The target is a bacterial DUF2922 domain-containing protein: MFMVIIKWKDGTSSSMNLSIQHAPANPTEEDFKDLLTMTKAVVDTALNDGSFPGRSKKDLDTIEIITTSAN

The starting binder is an antibody Fv: VH: QVQLVESGPALVKPTQTLTLTCSFSGFSLTTPYIGVSWIRQPPGKALEWLALIDWDDEKYYSSSLKTRLTISKDTSKSQVVLTMTNMDPVDTATYYCARMYFIYYQGQLLVDLWGRGTLVTVSS VL: QPVLTQPPSASGTPGQRVTISCSGSSSNLGYSYVSWYQQVPGTAPKLLIYGNDQRPSGVPDRFSGSKSATSASLAISGLQSEDEADYYCAAFKYSDEPHLVFGGGTKLTVL

Structure prediction before any mutation:
Amino acid sequence: MFMVIIKWKDGTSSSMNLSIQHAPANPTEEDFKDLLTMTKAVVDTALNDGSFPGRSKKDLDTIEIITTSAN
Amino acid sequence: QVQLVESGPALVKPTQTLTLTCSFSGFSLTTPYIGVSWIRQPPGKALEWLALIDWDDEKYYSSSLKTRLTISKDTSKSQVVLTMTNMDPVDTATYYCARMYFIYYQGQLLVDLWGRGTLVTVSS
Amino acid sequence: QPVLTQPPSASGTPGQRVTISCSGSSSNLGYSYVSWYQQVPGTAPKLLIYGNDQRPSGVPDRFSGSKSATSASLAISGLQSEDEADYYCAAFKYSDEPHLVFGGGTKLTVL
Repeated sequence: MFMVIIKWKDGTSSSMNLSIQHAPANPTEEDFKDLLTMTKAVVDTALNDGSFPGRSKKDLDTIEIITTSAN
Repeated sequence: QVQLVESGPALVKPTQTLTLTCSFSGFSLTTPYIGVSWIRQPPGKALEWLALIDWDDEKYYSSSLKTRLTISKDTSKSQVVLTMTNMDPVDTATYYCARMYFIYYQGQLLVDLWGRGTLVTVSS
Repeated sequence: QPVLTQPPSASGTPGQRVTISCSGSSSNLGYSYVSWYQQVPGTAPKLLIYGNDQRPSGVPDRFSGSKSATSASLAISGLQSEDEADYYCAAFKYSDEPHLVFGGGTKLTVL
């Protein structure tokens, strides 16, 4: 499972979960690029469906992906 | 009842522009997480994805064909239109419009409903 | 071009279990979820499996799916004559530009 941290331009943050059941044991550079692009699409969808009330793309500063490590 | 129907069939000469209309019912392209794709299948060959337009009017194209493709929607008419320029005999195929569904918390897009398909023949 | 590789054909007799593999060149599967489509000759495809292992309503439980990091598999237990069809795996990839990738398809023959 991945946690997505959304940092807003006003210095505050929000989070959401990204449910990925199968992760590669040794991710390639292409795998990470794919994960990042997918996460951006997920965040864009959440912004457009009102999951973050009062927020829009113009408020977005950065997106960070935090993996729940197995070790 | 949910369905999608492609216009055609069509006979097109090389270099001409193909225009296909997908007319759908039982759902709206204003519903979140819904999209419509065009997918083609040459006779006896594999499925090939062409383009996608989603509920938020984002558009995506096959990288190898993107200079030839334009996808648009008219939500009031429940229609999606694909144009493909500079048709060639290798573009002869059955063309499907299909509903895409976005399971956004997984980042998964899948095709959950297919139209019946329409044959497009390109010959001189 | 990135391709999902499937065996071009598979066969079995009624009652048997058959598996159809789907592998990505390099890491095409990676974090992607796999879907499977059944296409009876002369008809449009239909969704058989999504989310690697999920069956939509109306798909018999003798159809099952699984995925590892580099491959996916469709299994059909209790094979029946109506299972004779073409089967396609697919994955939606986000890298560079979002796009849908299909496997080359597997023609299943029921002997």

The site spans a largely helical stretch from Asp31 to Asp49, a strand and loop from Met16 to Pro24, and Phe2. Binder residues are marked VH or VL, unmarked residues are the target's, and numbering is sequential along each chain. All structures and binding outcomes here are computed predictions, not measurements.

The first design carries VH p.Trp55Tyr, replacing a CDR-H2 tryptophan that rests against Asn48. With the starting binder as the baseline, the substitution raises predicted affinity and is kept. The smaller ring only grazes Thr45 and Asn48, while Ala41 trades VL Tyr94 for VH Phe102. The benefit may come from a subtle reseating of the interface.

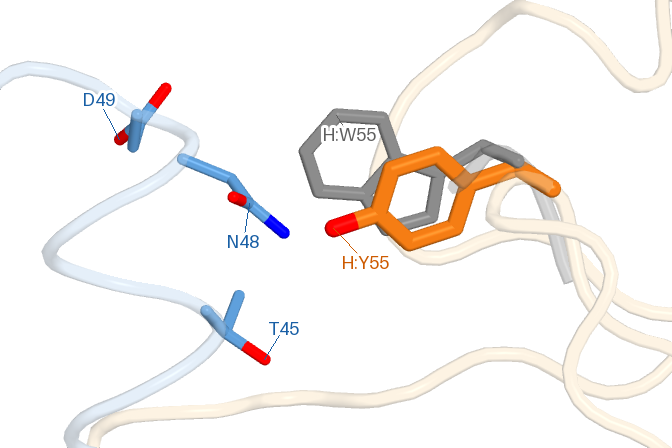
VH p.Trp55Tyr beside Thr45, Asn48 and Asp49, with the old side chain gray, the new one orange and target residues blue. Throughout, dashed lines are the polar contacts of just the one model drawn; the discussion ignores those that don't recur across predictions.

VL p.Lys93Arg + p.Tyr94His alters CDR-L3, where the lysine forms a salt bridge with Asp34. The tyrosine meets Thr37 and Met38 and hydrogen-bonds to Asp34 through its backbone. When the pair enters the best design so far, modelled binding declines sharply. No reliable bound arrangement emerges, and neither substitution can be blamed alone.

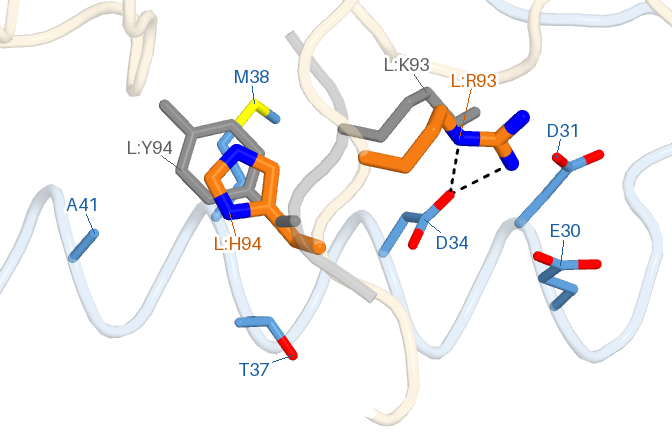
VL p.Lys93Arg + p.Tyr94His near Asp34, Thr37 and Met38.

VH p.Tyr105Phe removes the hydroxyl from a CDR-H3 residue whose backbone hydrogen-bonds to that of Ser19. The change seems to hurt predicted binding. The backbone bond survives, so the contacts do not explain the loss.

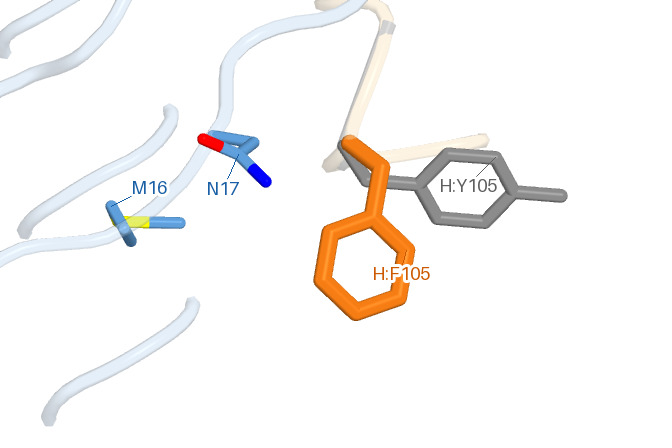
VH p.Tyr105Phe beside Met16 and Asn17.

VL p.Asp53Ala shortens a CDR-L2 aspartate that just brushes Gln21. As modelled, this design is probably indistinguishable from the best so far, and it is not adopted. Alanine makes no lasting contact, suggesting that the original touch contributes little.

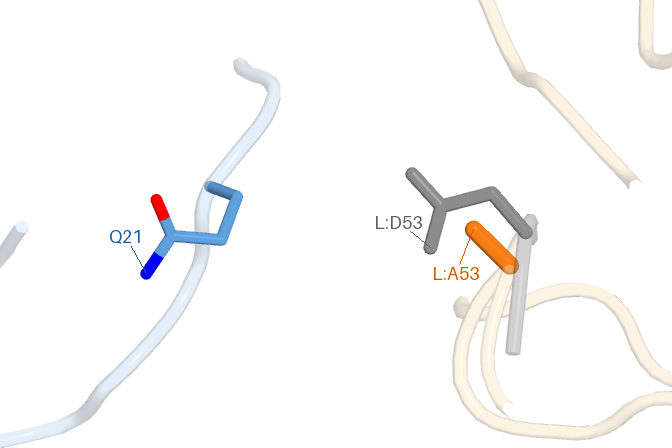
VL p.Asp53Ala beside Gln21.

VL p.Ser95His replaces a CDR-L3 serine that lies against Lys33 and Asp34 and hydrogen-bonds to Glu30 and Asp34. Computed affinity stays about at baseline, and serine is retained. Histidine preserves these contacts except the Glu30 bond, which appears dispensable.

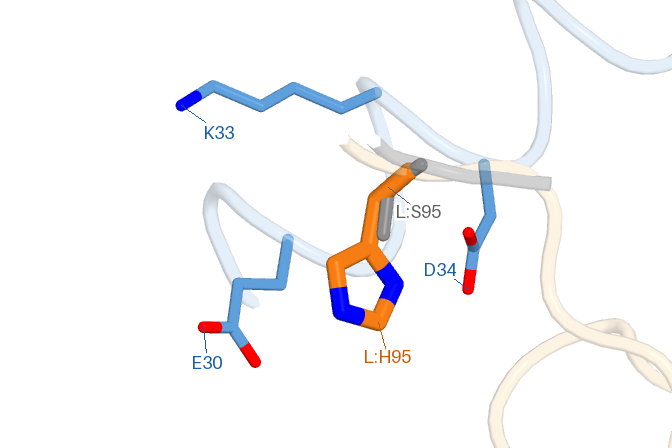
VL p.Ser95His with Glu30, Lys33 and Asp34.

VH p.Tyr104Lys + VL p.Asp96Ser changes both CDR3 loops. The tyrosine contacts Met16, Thr45 and Ala46, while the aspartate pairs with Lys33 but sits near the like-charged Glu30. When both substitutions are introduced, predicted binding improves, and they are carried forward. The lysine still meets Ala46 and adds a salt bridge to Asp49 and a hydrogen bond to Ser51, while VH Tyr105 picks up Met16. The serine has no stable partner, and neighboring CDR-L3 bonds to Glu30 and Asp34 lapse. The new charge pair, relief of repulsion, or both could be responsible.

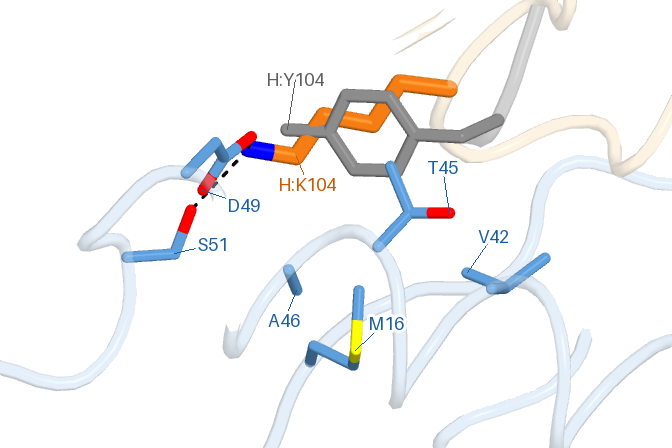
VH p.Tyr104Lys among Met16, Thr45, Ala46, Asp49 and Ser51.

VL p.Pro98Ser replaces a CDR-L3 proline in marginal contact with Thr37. The change seems to weaken modelled binding. Serine touches Thr37 just as lightly, but VH Lys104 loses Ala46. Proline's rigidity may help hold the binding loops in place.

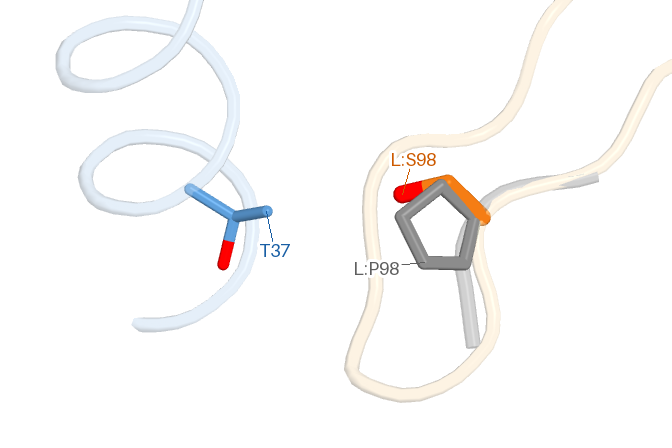
VL p.Pro98Ser beside Thr37.

VH p.Lys104Arg conserves the positive charge at the position engaging Ala46, Asp49 and Ser51. The prediction is probably looser binding than in the best design so far. Arginine keeps both polar interactions but loses Ala46, suggesting that lysine's slimmer shape matters alongside its charge.

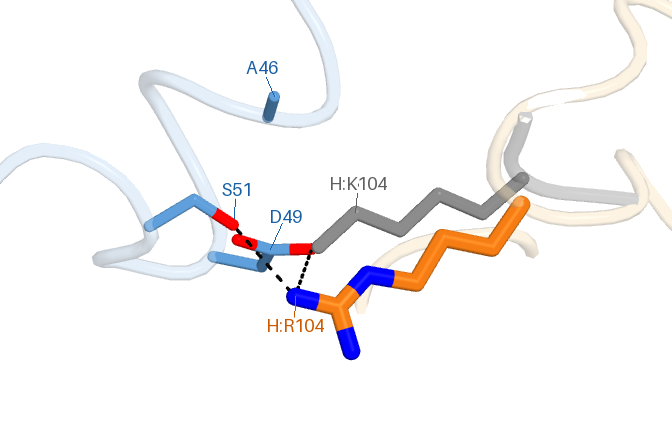
VH p.Lys104Arg with Ala46, Asp49 and Ser51.

VH p.Phe102Tyr adds a hydroxyl to the CDR-H3 ring seated on Ala41, Val42 and Thr45. Relative to the best design so far, it lowers predicted affinity. Tyrosine has no persistent contact, and nearby interactions rearrange: VH Tyr33 and VH Tyr105 gain hydrogen bonds, while VH Asp56 and VH Lys104 lose some. This largely nonpolar patch probably accommodates a hydroxyl poorly.

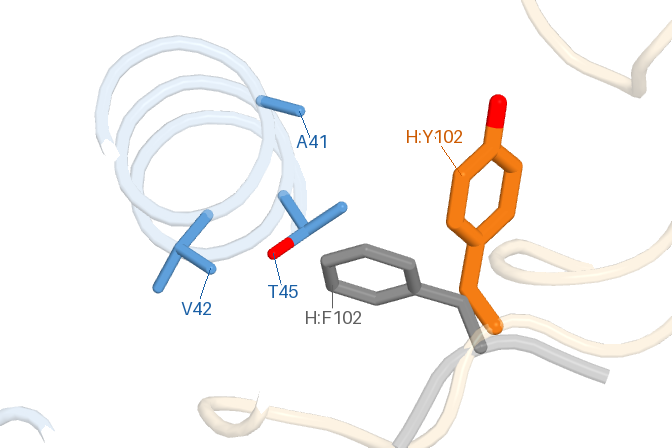
VH p.Phe102Tyr with Ala41, Val42 and Thr45.

VH p.Thr31Ser trims a CDR-H1 residue that has no regular target partner. When it is introduced, computed binding improves, and it is kept. Serine also stays off the target. Elsewhere, VL Tyr33 gains packing and a hydrogen bond with Ser19, and VH Asp56 loses its bond to Asn48. The effect is presumably indirect, by a route the contacts do not reveal.

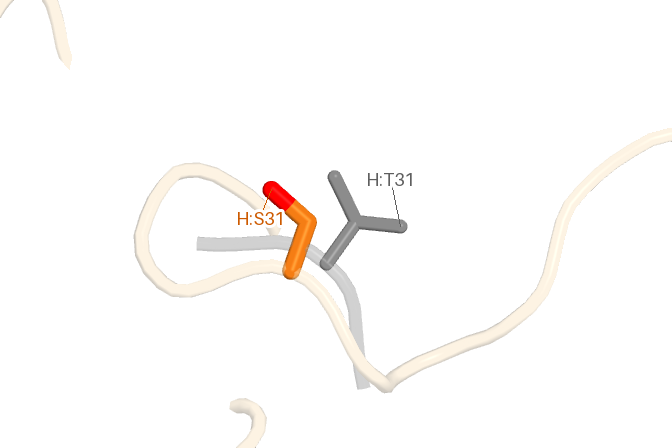
VH p.Thr31Ser, with no target residue close enough to draw.

VL p.Asp53Arg + p.Tyr94Lys places positive charges where aspartate skims Gln21 and tyrosine leans on Thr37 and Met38. The change seems to hurt predicted binding badly. The Fv cannot be placed on the target with confidence. Losing the tyrosine ring is a plausible cause, although the pair does not isolate it.

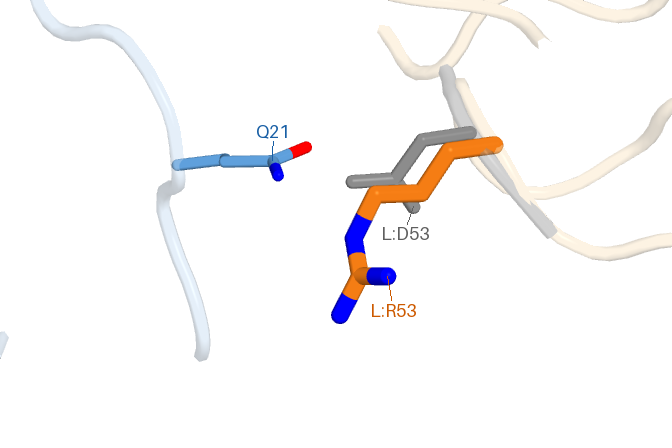
VL p.Asp53Arg near Gln21, with the variant laid onto the earlier design's pose.

VH p.Phe102Ile puts a branched aliphatic side chain in place of the ring covering Ala41, Val42 and Thr45. Modelled binding is probably far looser than in the best design so far. Isoleucine scarcely reaches Thr45, and VH Lys104 loses Met16, Thr45 and Ala46. Hydrophobicity alone appears insufficient without the ring's reach and flat face.

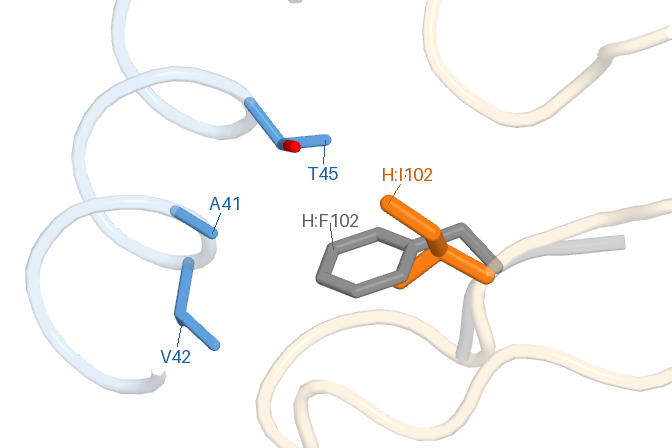
VH p.Phe102Ile with Ala41, Val42 and Thr45.

VH p.Gly107Tyr adds a ring where a CDR-H3 glycine lightly touches Leu18, Met38 and Val42. Against the best design so far, it greatly lowers computed affinity. No dependable complex is predicted. The loop likely passes too close to the target to admit a bulky side chain.

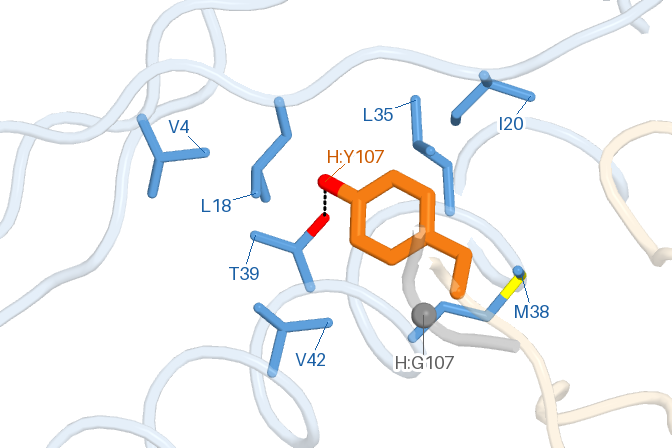
VH p.Gly107Tyr among Leu18, Ile20, Leu35, Met38 and Val42.

VH p.Tyr105Asp + VL p.Tyr31Phe replaces two tyrosines. The first contacts Met16 and the Ser19 backbone; the second, in CDR-L1, nestles among Ile20, Ala23, Pro24, Asp31 and Leu35. When both are introduced, predicted binding improves, and the pair is kept. Aspartate preserves the backbone bond, and phenylalanine adds Phe2 and Pro27 to the ring's contacts. VL Asp53 gains a hydrogen bond to His22, while VL Tyr33 loses contacts with Ser19 and VL Asn52 its bond to Gln21. The mostly nonpolar pocket may prefer a ring without a hydroxyl, but neither substitution is tested alone.

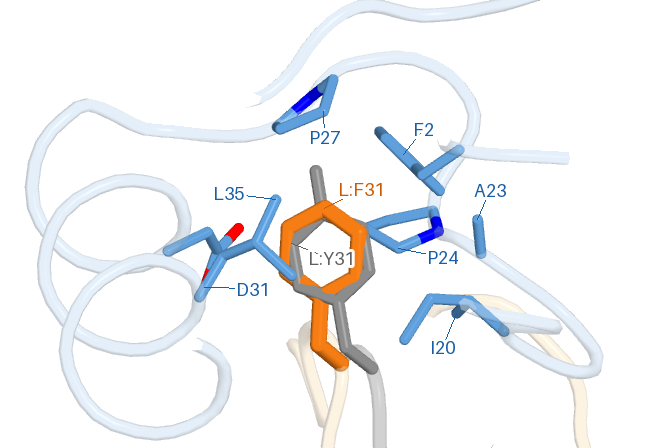
VL p.Tyr31Phe among Phe2, Ile20, Ala23, Pro24, Pro27, Asp31 and Leu35.

VL p.Tyr94Arg exchanges the ring lying on Thr37 and Met38 for a long, charged side chain. The change seems to reduce predicted affinity. Arginine keeps both contacts and CDR-L3 regains hydrogen bonds to Glu30 and Asp34, but VL Asp53 loses its bond to His22. An aromatic face may suit Met38 better than a flexible cation does.

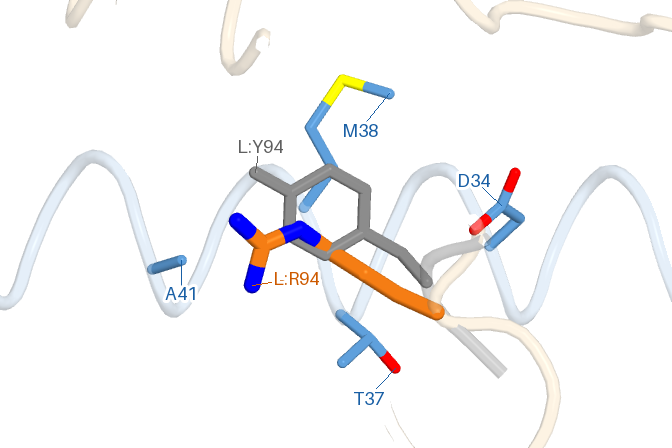
VL p.Tyr94Arg with Asp34, Thr37, Met38 and Ala41.

The best design overall, predicted to bind far better than the start, combines VH p.Thr31Ser + p.Trp55Tyr + p.Tyr104Lys + p.Tyr105Asp with VL p.Tyr31Phe + p.Asp96Ser: VH: QVQLVESGPALVKPTQTLTLTCSFSGFSLTSPYIGVSWIRQPPGKALEWLALIDYDDEKYYSSSLKTRLTISKDTSKSQVVLTMTNMDPVDTATYYCARMYFIKDQGQLLVDLWGRGTLVTVSS VL: QPVLTQPPSASGTPGQRVTISCSGSSSNLGFSYVSWYQQVPGTAPKLLIYGNDQRPSGVPDRFSGSKSATSASLAISGLQSEDEADYYCAAFKYSSEPHLVFGGGTKLTVL

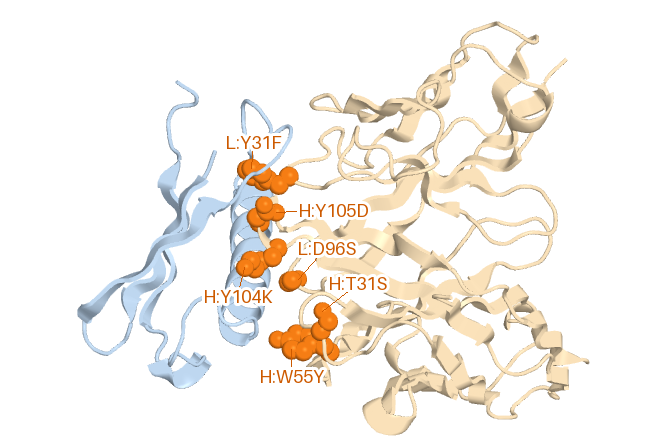
The final complex, with the target pale blue, the binder pale orange and the substituted side chains as orange spheres.

The predictions favor phenyl rings on two largely nonpolar patches: VH Phe102 on Ala41, Val42 and Thr45 and, on evidence from a paired substitution, VL Phe31 in the pocket around Ile20 and Leu35. They also favor VL Tyr94 over Thr37 and Met38, VH Tyr55 beside Asn48, and lysine rather than arginine at VH 104, facing Asp49. VH Tyr33 also bonds to Asp49, and VL Lys93 pairs with Asp34. VH 105 holds Ser19 through its backbone, and serine is preferred at VH 31 despite making no steady contact.

The changes to avoid, by the same predictions, are bulk at VH Gly107, a hydroxyl or a branched aliphatic replacement at VH Phe102, phenylalanine at VH 105, and loss of VL Tyr94 or VL Pro98. Extra hydrogen bonds from CDR-L3 to Glu30 and Asp34 are not expected to ensure tighter binding.